# An antibody Fv against a Bacteroidales phage protein

The target is a phage protein from Bacteroidales, or possibly one domain of it.

Target sequence: MKIDFRKIKVKDYDDKEMCLDISKEVGDSFLRHTSDYGEFDYGHEIFHHGLVEVNAQNAKAIKCYMEQEHFLALIKKAVFPLLDEIINPKNKEDKK

Starting Fv: VH: QVQLVESGGGVVKPGGSLRVSCVVSGFTVSDYIMHWVRQAPGKGLEWVSSIYYDDDNINYAESVKGRFTISRDNAKNSLYLQMNSLRAEDTAVYYCARLQNPFKLSSPDSPWGQGTLVTVSS VL: QAVVTQPPSVSGAPGQRVIISCTGSGSNIRFLEAVHWYQQLPGTAPKLLIYGNNRRASGVPDRFSGSKSGTSASLAITGLQAEDEADYYCQSYDGNFLPVFGGGTKLTVL

The two are predicted to dock like this:
Amino acid sequence: MKIDFRKIKVKDYDDKEMCLDISKEVGDSFLRHTSDYGEFDYGHEIFHHGLVEVNAQNAKAIKCYMEQEHFLALIKKAVFPLLDEIINPKNKEDKK
Amino acid sequence: QVQLVESGGGVVKPGGSLRVSCVVSGFTVSDYIMHWVRQAPGKGLEWVSSIYYDDDNINYAESVKGRFTISRDNAKNSLYLQMNSLRAEDTAVYYCARLQNPFKLSSPDSPWGQGTLVTVSS
Amino acid sequence: QAVVTQPPSVSGAPGQRVIISCTGSGSNIRFLEAVHWYQQLPGTAPKLLIYGNNRRASGVPDRFSGSKSGTSASLAITGLQAEDEADYYCQSYDGNFLPVFGGGTKLTVL
Repeated sequence: MKIDFRKIKVKDYDDKEMCLDISKEVGDSFLRHTSDYGEFDYGHEIFHHGLVEVNAQNAKAIKCYMEQEHFLALIKKAVFPLLDEIINPKNKEDKK
Repeated sequence: QVQLVESGGGVVKPGGSLRVSCVVSGFTVSDYIMHWVRQAPGKGLEWVSSIYYDDDNINYAESVKGRFTISRDNAKNSLYLQMNSLRAEDTAVYYCARLQNPFKLSSPDSPWGQGTLVTVSS
Repeated sequence: QAVVTQPPSVSGAPGQRVIISCTGSGSNIRFLEAVHWYQQLPGTAPKLLIYGNNRRASGVPDRFSGSKSGTSASLAITGLQAEDEADYYCQSYDGNFLPVFGGGTKLTVL
């Protein structure tokens, strides 16, 4: 599944929707926290291009590093549901 | 060492135009959300404009929309504000600044330039 | 829309504690998330003091502290010194994540 971190849709308390570019912030979270060369390169792609393939492994990494970088709750409410569907697609197939 | 240096301020008549510049060293201007903030003599700080990383997201205060244009030259690591149809109420010191990132609790630094004075006078 | 209000002035004697308040209007949801504080000495550019409600910027002494409660934020200055005489601004965001500055507070050291 592809996610474009240059085009994240966020709603405020008044349900006004806006499109935000958080690609630099998300990519930088990998730079600051990863010890893995593959994740370093993945973060570099997010930082410069925004549009990346997301699987369960890197969705977990994105969540972890965004938490460590103290992203605002409003931003996490827009992003984490997208990542959680990739990590645990309960409504599609029963794996347990 | 981080430095932001504004220039291009001066005296201009109402209805005139002026371009102010900000030359940045110590960080890459395209890696940050950059802002213009102004301060009228004896008054408070007023946000004027912001430019995001990819030039797709540019924002203006309502008081300057349609008259001011923010831009960036990555080769010169510089930020610009083109000011047209100037009015007396645009008289201010204009600062370029790297403000705190609005999406996360982040930086212990928020560098500002020293400002450039724009005076709109008959 | 988003309005950030500060008292126009506060004063204190050397060694005292002063508190500068910053209040957002009820629909300013970004005010609840992050408030930043700047010091502006006479004739100079603003300098970051506090970011993210309560975190001190680089080189800022621990006698400066920030807090937030509900729709209000506070900058506290203890051990007041003559060089603290300045204008102080809080800054938050409107609903579009655009910066909003408070009107500023002039601190006078008596």

The site spans helices bearing K24, E25 and E69, a strand bearing M18 and L20, and loops including H70 to L72. Binder residues are marked HC (heavy chain) or LC (light chain), unmarked residues are the target's, and numbering runs sequentially along each chain. All structures and effects are computed, and none has been confirmed by experiment.

## The heavy-chain loops and their light-chain neighbors

Trial 1 makes HC K104→R and LC N96→G. The lysine lies against E25 and F71 and forms a salt bridge with E69, while the asparagine touches M18. Predicted binding goes down. The variant cannot be placed reliably, so no contacts explain the drop.

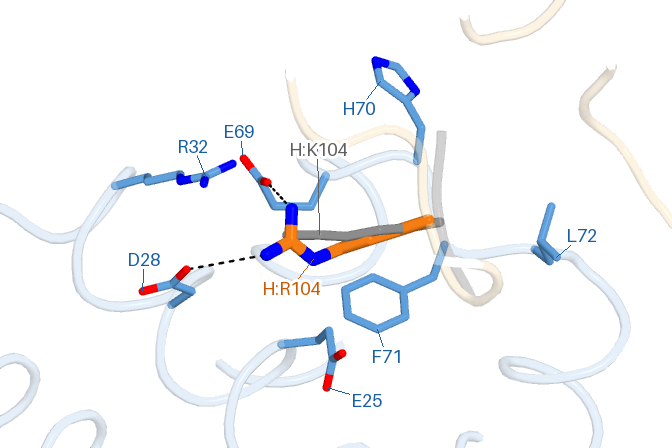
HC K104→R near E25, E69 and F71, with the old side chain gray, the new one orange and target residues blue. The close-ups each come from a single predicted structure, whose polar contacts are dashed; the text counts only contacts that most of the models share.

Trial 2 combines HC Y53→D, HC P102→T, LC R30→V and LC R55→P. The tyrosine rests on K24 and E25 and hydrogen-bonds to E25. HC P102 grazes L72, LC R30 meets L74, and LC R55 grazes H70. Versus the running best, the variant is predicted to bind far worse. Its pose is uncertain, though an aspartate beside acidic E25 is one plausible liability.

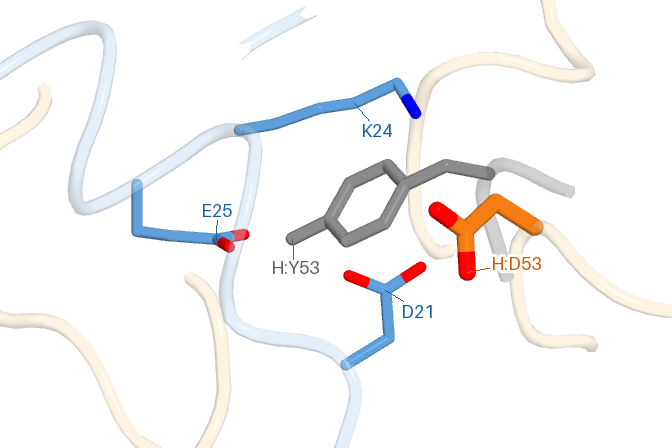
HC Y53→D beside D21, K24 and E25.

Trial 3 makes HC F103→L, HC K104→R, LC R55→N and LC N96→R. The phenylalanine nestles among L20, I22, E25 and I75, its backbone bonded to L72. The others touch the target as before. With these substitutions, modelled binding weakens. No dependable pose emerges; leucine may underfill the largely hydrophobic patch, but it is not tested alone.

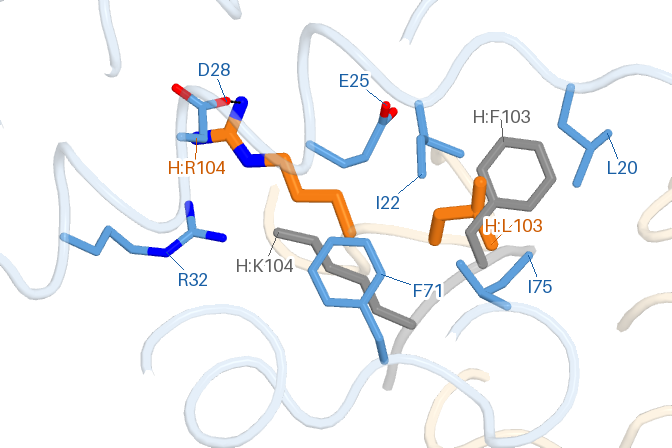
HC F103→L and HC K104→R near L20, I22, E25 and I75.

Trial 4 makes HC D31→Y, HC Y53→N, HC D54→H and HC P102→Y. HC D31 pairs with K24 and touches F47, HC Y53 holds E25, HC D54 sits near like-charged D21, and HC P102 brushes L72. By the model's reckoning, this is a much weaker binder than the running best. Its placement is unresolved, but losing both partners of K24 may outweigh any relief of repulsion.

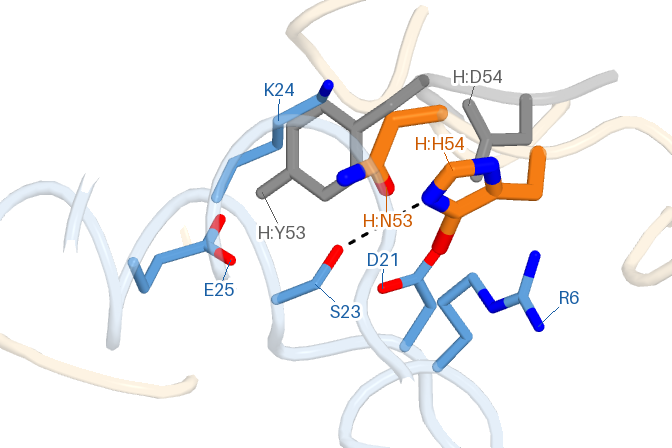
HC Y53→N and HC D54→H near D21, K24 and E25.

Trial 5 makes HC D54→S, HC K104→Y, LC E33→D and LC R55→K. The old residues lie by D21, E69, L72 and H70, respectively. Predicted binding goes down sharply. There is no trustworthy pose, but tyrosine cannot supply the positive charge that pairs with E69.

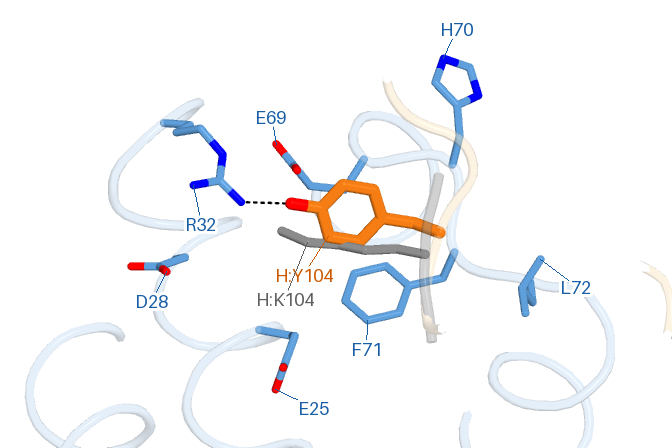
HC K104→Y near E25, D28, E69 and F71.

Trial 6 pairs HC I33→S, at a residue that skims E25, with HC Y53→F, which removes the hydroxyl from the ring against K24 and E25. Versus the running best, the pair is expected to bind worse. The pose is again uncertain. Losing the hydrogen bond to E25 could contribute, as could losing the isoleucine's bulk.

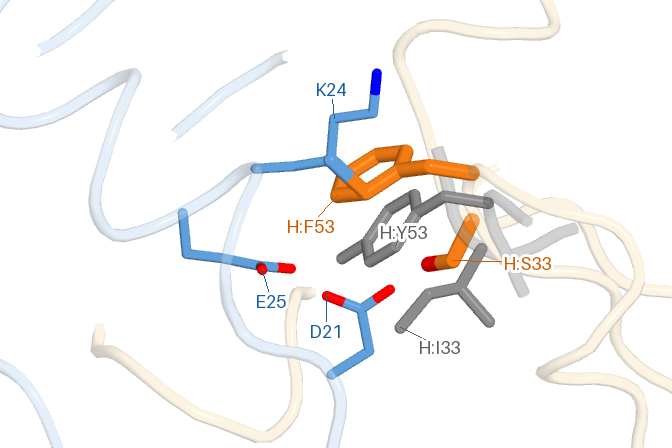
HC Y53→F and HC I33→S near K24 and E25.

## CDR-H3 and CDR-L1

Trial 7 makes HC L105→V and LC I29→Y. The leucine touches H70 and L72 and shares a backbone hydrogen bond with H70; the isoleucine has no lasting contact. With this pair, predicted binding improves, and both are carried forward. Valine keeps only the backbone bond, and LC F97 leaves L74, but the tyrosine reaches Y13. That added aromatic contact is the likelier source of the gain.

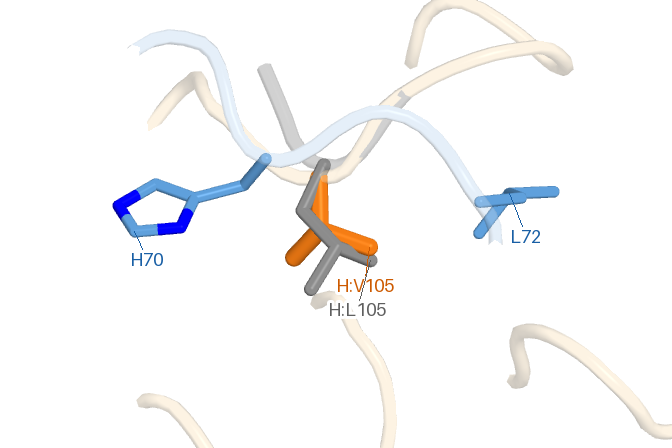
HC L105→V beside H70 and L72.

Trial 8 makes HC K104→R, HC V105→L, HC S110→A and LC N96→G. The lysine touches E69 and F71 near like-charged R32, and the valine bonds to H70. HC S110 makes no steady contact, and LC N96 grazes M18. By the model's reckoning, this is a stronger binder than the running best, and all four stay.

Arginine remains near R32 but bridges both D28 and E69 and hydrogen-bonds to S29 and the E25 backbone, a network suited to its broad guanidinium group. Leucine regains L72, and HC S106 engages E69. Two of these substitutions lost ground together in trial 1, so their value seems to depend on context.

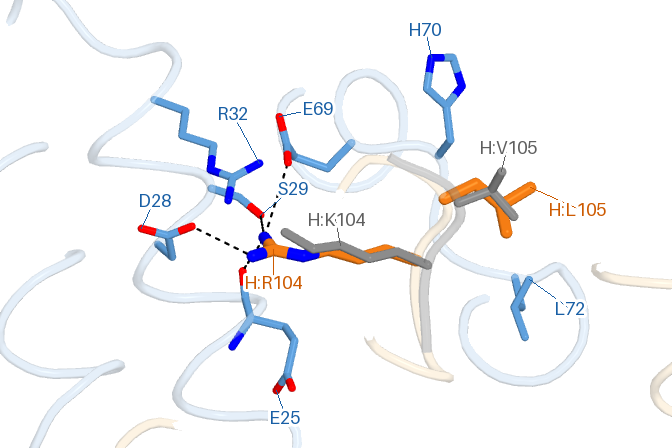
HC K104→R and HC V105→L near D28, S29, E69 and L72.

Trial 9 makes HC Y53→H, HC P102→Y, HC R104→F and HC L105→A. These replace the hydrogen-bond partner of E25, a light touch on L72, the bridge between D28 and E69, and the leucine on L72. Predicted binding falls steeply. No reliable pose is found, but phenylalanine, like tyrosine earlier, leaves the acidic cluster without its counter-charge.

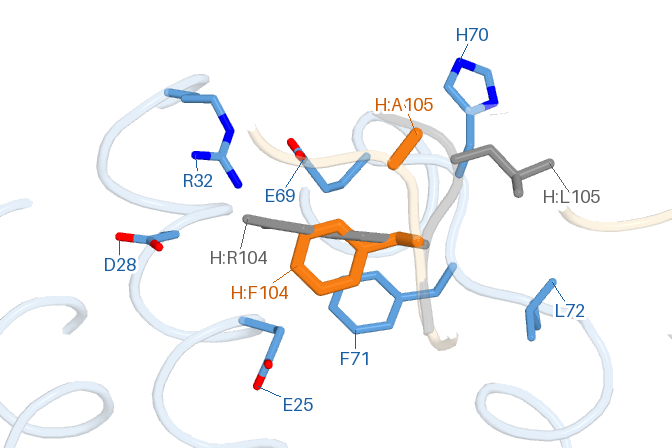
HC R104→F and HC L105→A near D28, E69 and L72.

Trial 10 makes HC Q100→P, at a residue with no stable target contact, and LC E33→D, at one resting on L72. Versus the running best, the pair is predicted to bind far better, and both are kept. Proline makes no steady contact either, and aspartate still meets L72. Elsewhere, HC R104 settles against D28, and HC L105 and HC S106 gain backbone hydrogen bonds to E69. Proline may stiffen CDR-H3 in a favorable shape, or the shorter acid may give it room; the two effects are not separated.

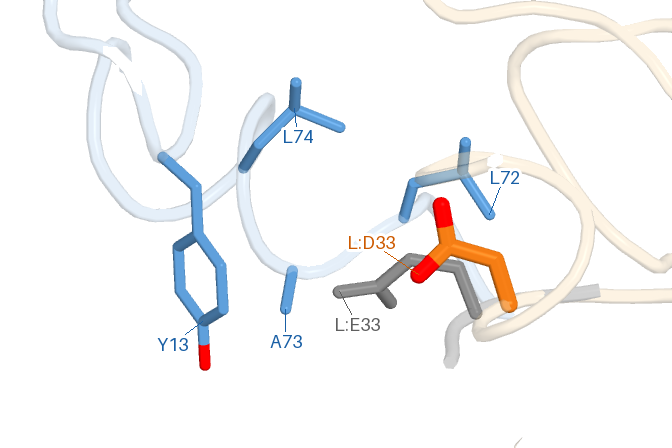
LC E33→D near Y13, L72 and L74.

## Around E69, H70 and L72

Trial 11 makes HC S106→P and LC R55→S. The serine hydrogen-bonds to R32 and E69, including a backbone bond to E69, and the arginine now bonds to and lies against H70. With these substitutions, modelled binding weakens greatly. Neither new residue holds the target, HC R104 loses its bond to S29, and HC L105 leaves L72. Proline has neither a hydroxyl nor a backbone NH, and serine is probably too short to reach H70.

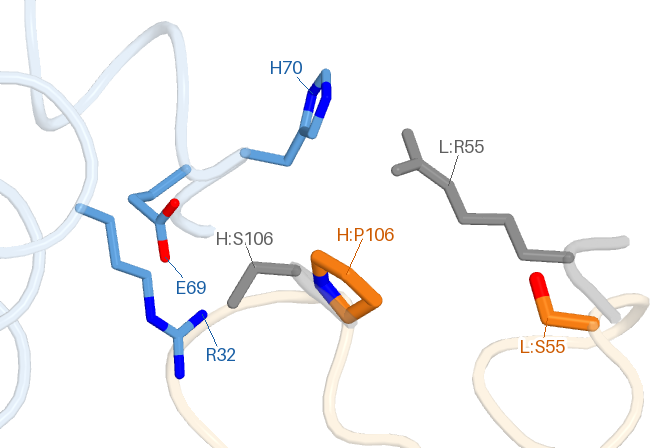
HC S106→P and LC R55→S near R32, E69 and H70.

Trial 12 makes HC L105→Y, HC S106→D, LC Y29→P and LC D33→P. The heavy-chain pair bonds to E69, LC Y29 covers D12, Y13 and D14, and both HC L105 and LC D33 touch L72. By the model's reckoning, this is a far weaker binder than the running best. The backbone bonds to E69 vanish, the new aspartate faces that acid, and LC P29 loses the tyrosine's contacts. A new salt bridge from LC R30 to D14 apparently cannot compensate.

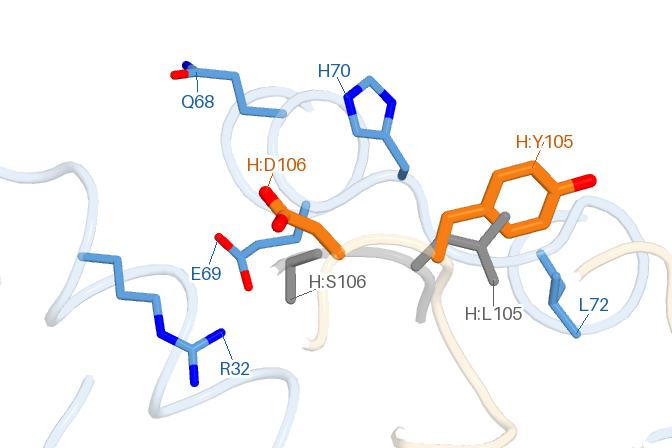
HC S106→D and HC L105→Y near R32, E69, H70 and L72.

## The flanks of the site

Trial 13 makes LC D33→L and LC F97→M, replacing the residues on L72 and on M18 and L20. Predicted binding goes down markedly. The pose is too uncertain to show why, though flexible methionine may cover the strand less well than a flat ring.

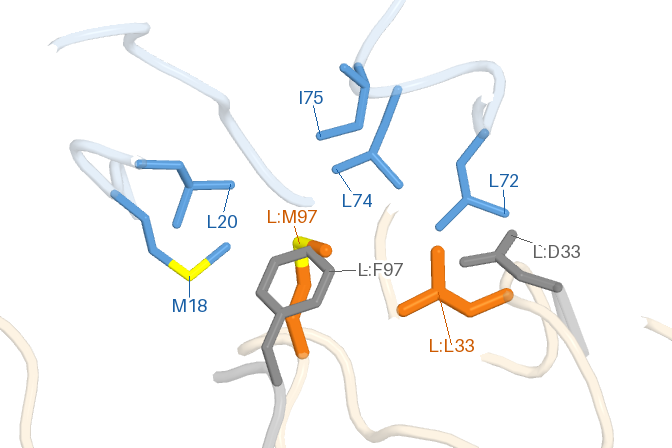
LC F97→M and LC D33→L near M18, L20 and L72.

Trial 14 makes HC Y53→K and LC D33→E. The tyrosine touches K24 and bonds to E25, and the aspartate meets L72. Versus the running best, the pair is expected to bind much worse. Lysine gains a salt bridge to E25 and a bond to the D21 backbone, and glutamate keeps L72. However, HC L105 loses its backbone bond to E69, and HC S106 its bond to R32. A new charge pair seems not to offset a looser CDR-H3.

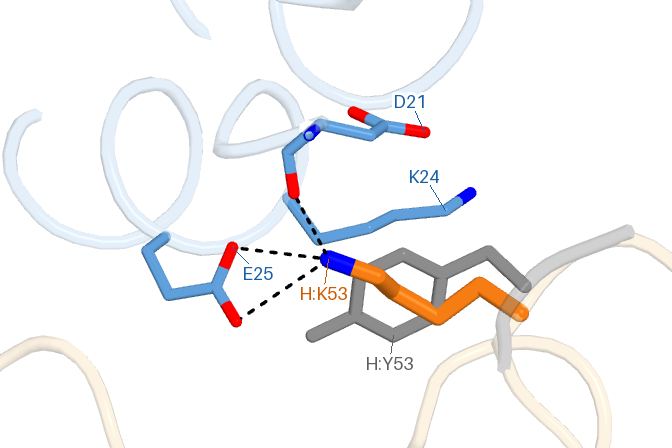
HC Y53→K beside D21, K24 and E25.

Trial 15 makes HC D31→N and LC R55→L. The aspartate pairs with K24 and touches F47, while the arginine holds H70. With these substitutions, predicted binding weakens. Neutral asparagine keeps F47 but loses the salt bridge, and leucine lets go of H70. HC S106 and HC S107 also release R32, so the cost may extend beyond the substituted positions.

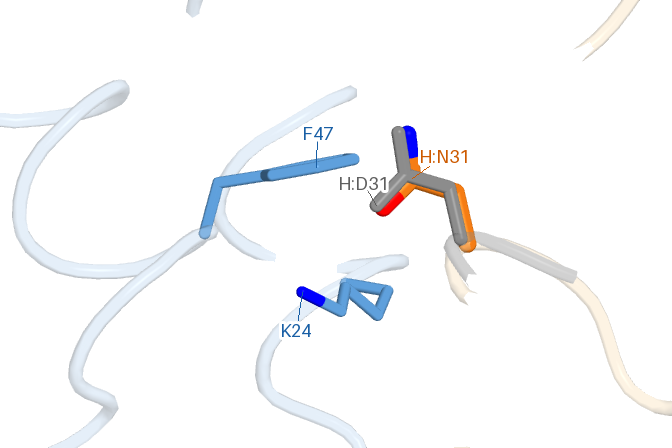
HC D31→N beside K24 and F47.

Trial 16 makes LC R55→Y and LC F97→L, replacing the partner of H70 and the ring on M18 and L20. By the model's reckoning, this is a much weaker binder than the running best. Tyrosine fails to hold H70, leucine reaches only L20, and the bonds to R32 again disappear. The arginine's reach and the ring's breadth probably both matter.

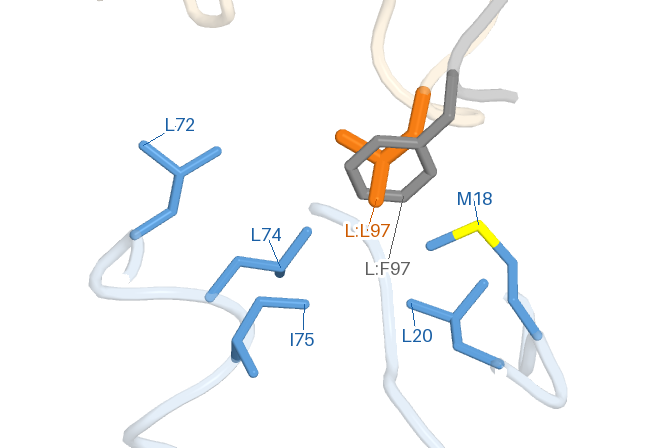
LC F97→L near M18 and L20.

## What the target wants

The overall best comes from trial 10 and is predicted, with a confident interface, to bind far better than the start. It carries HC Q100→P, HC K104→R, HC S110→A, LC I29→Y, LC E33→D and LC N96→G.

Final Fv: VH: QVQLVESGGGVVKPGGSLRVSCVVSGFTVSDYIMHWVRQAPGKGLEWVSSIYYDDDNINYAESVKGRFTISRDNAKNSLYLQMNSLRAEDTAVYYCARLPNPFRLSSPDAPWGQGTLVTVSS VL: QAVVTQPPSVSGAPGQRVIISCTGSGSNYRFLDAVHWYQQLPGTAPKLLIYGNNRRASGVPDRFSGSKSGTSASLAITGLQAEDEADYYCQSYDGGFLPVFGGGTKLTVL

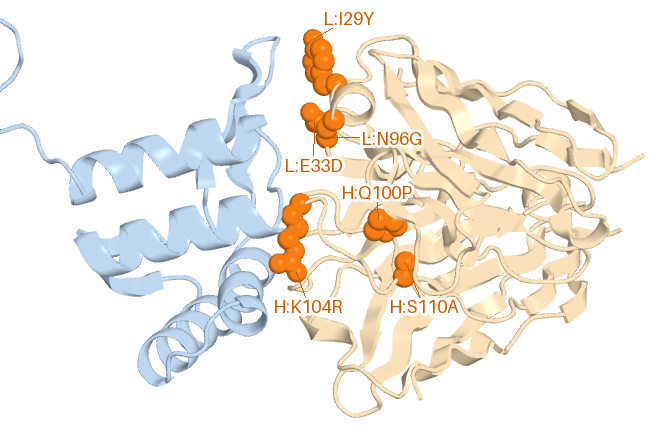
The final complex, with the target pale blue, the binder pale orange and side chains that differ from the start as orange spheres.

The predictions favor an interface centered on CDR-H3: an aromatic HC F103 against L20, I22 and I75, a positive HC R104 between D28 and E69, HC L105 on L72, and a small, polar HC S106 bonding to R32 and E69. Backbone hydrogen bonds run along E69, H70 and L72, and HC P100 with LC D33 appears to support this fit.

On the flanks, they favor acidic HC D31 at K24, HC Y53 and HC N101 hydrogen-bonding to E25, long, polar LC R55 at H70, and aromatic rings at LC Y29 by Y13 and LC F97 over M18 and L20.

They disfavor acids facing E25 or E69, aromatics in place of HC R104, proline in place of HC S106, and replacement of the contacting rings. Every trial changes several residues together, so these preferences remain inferences.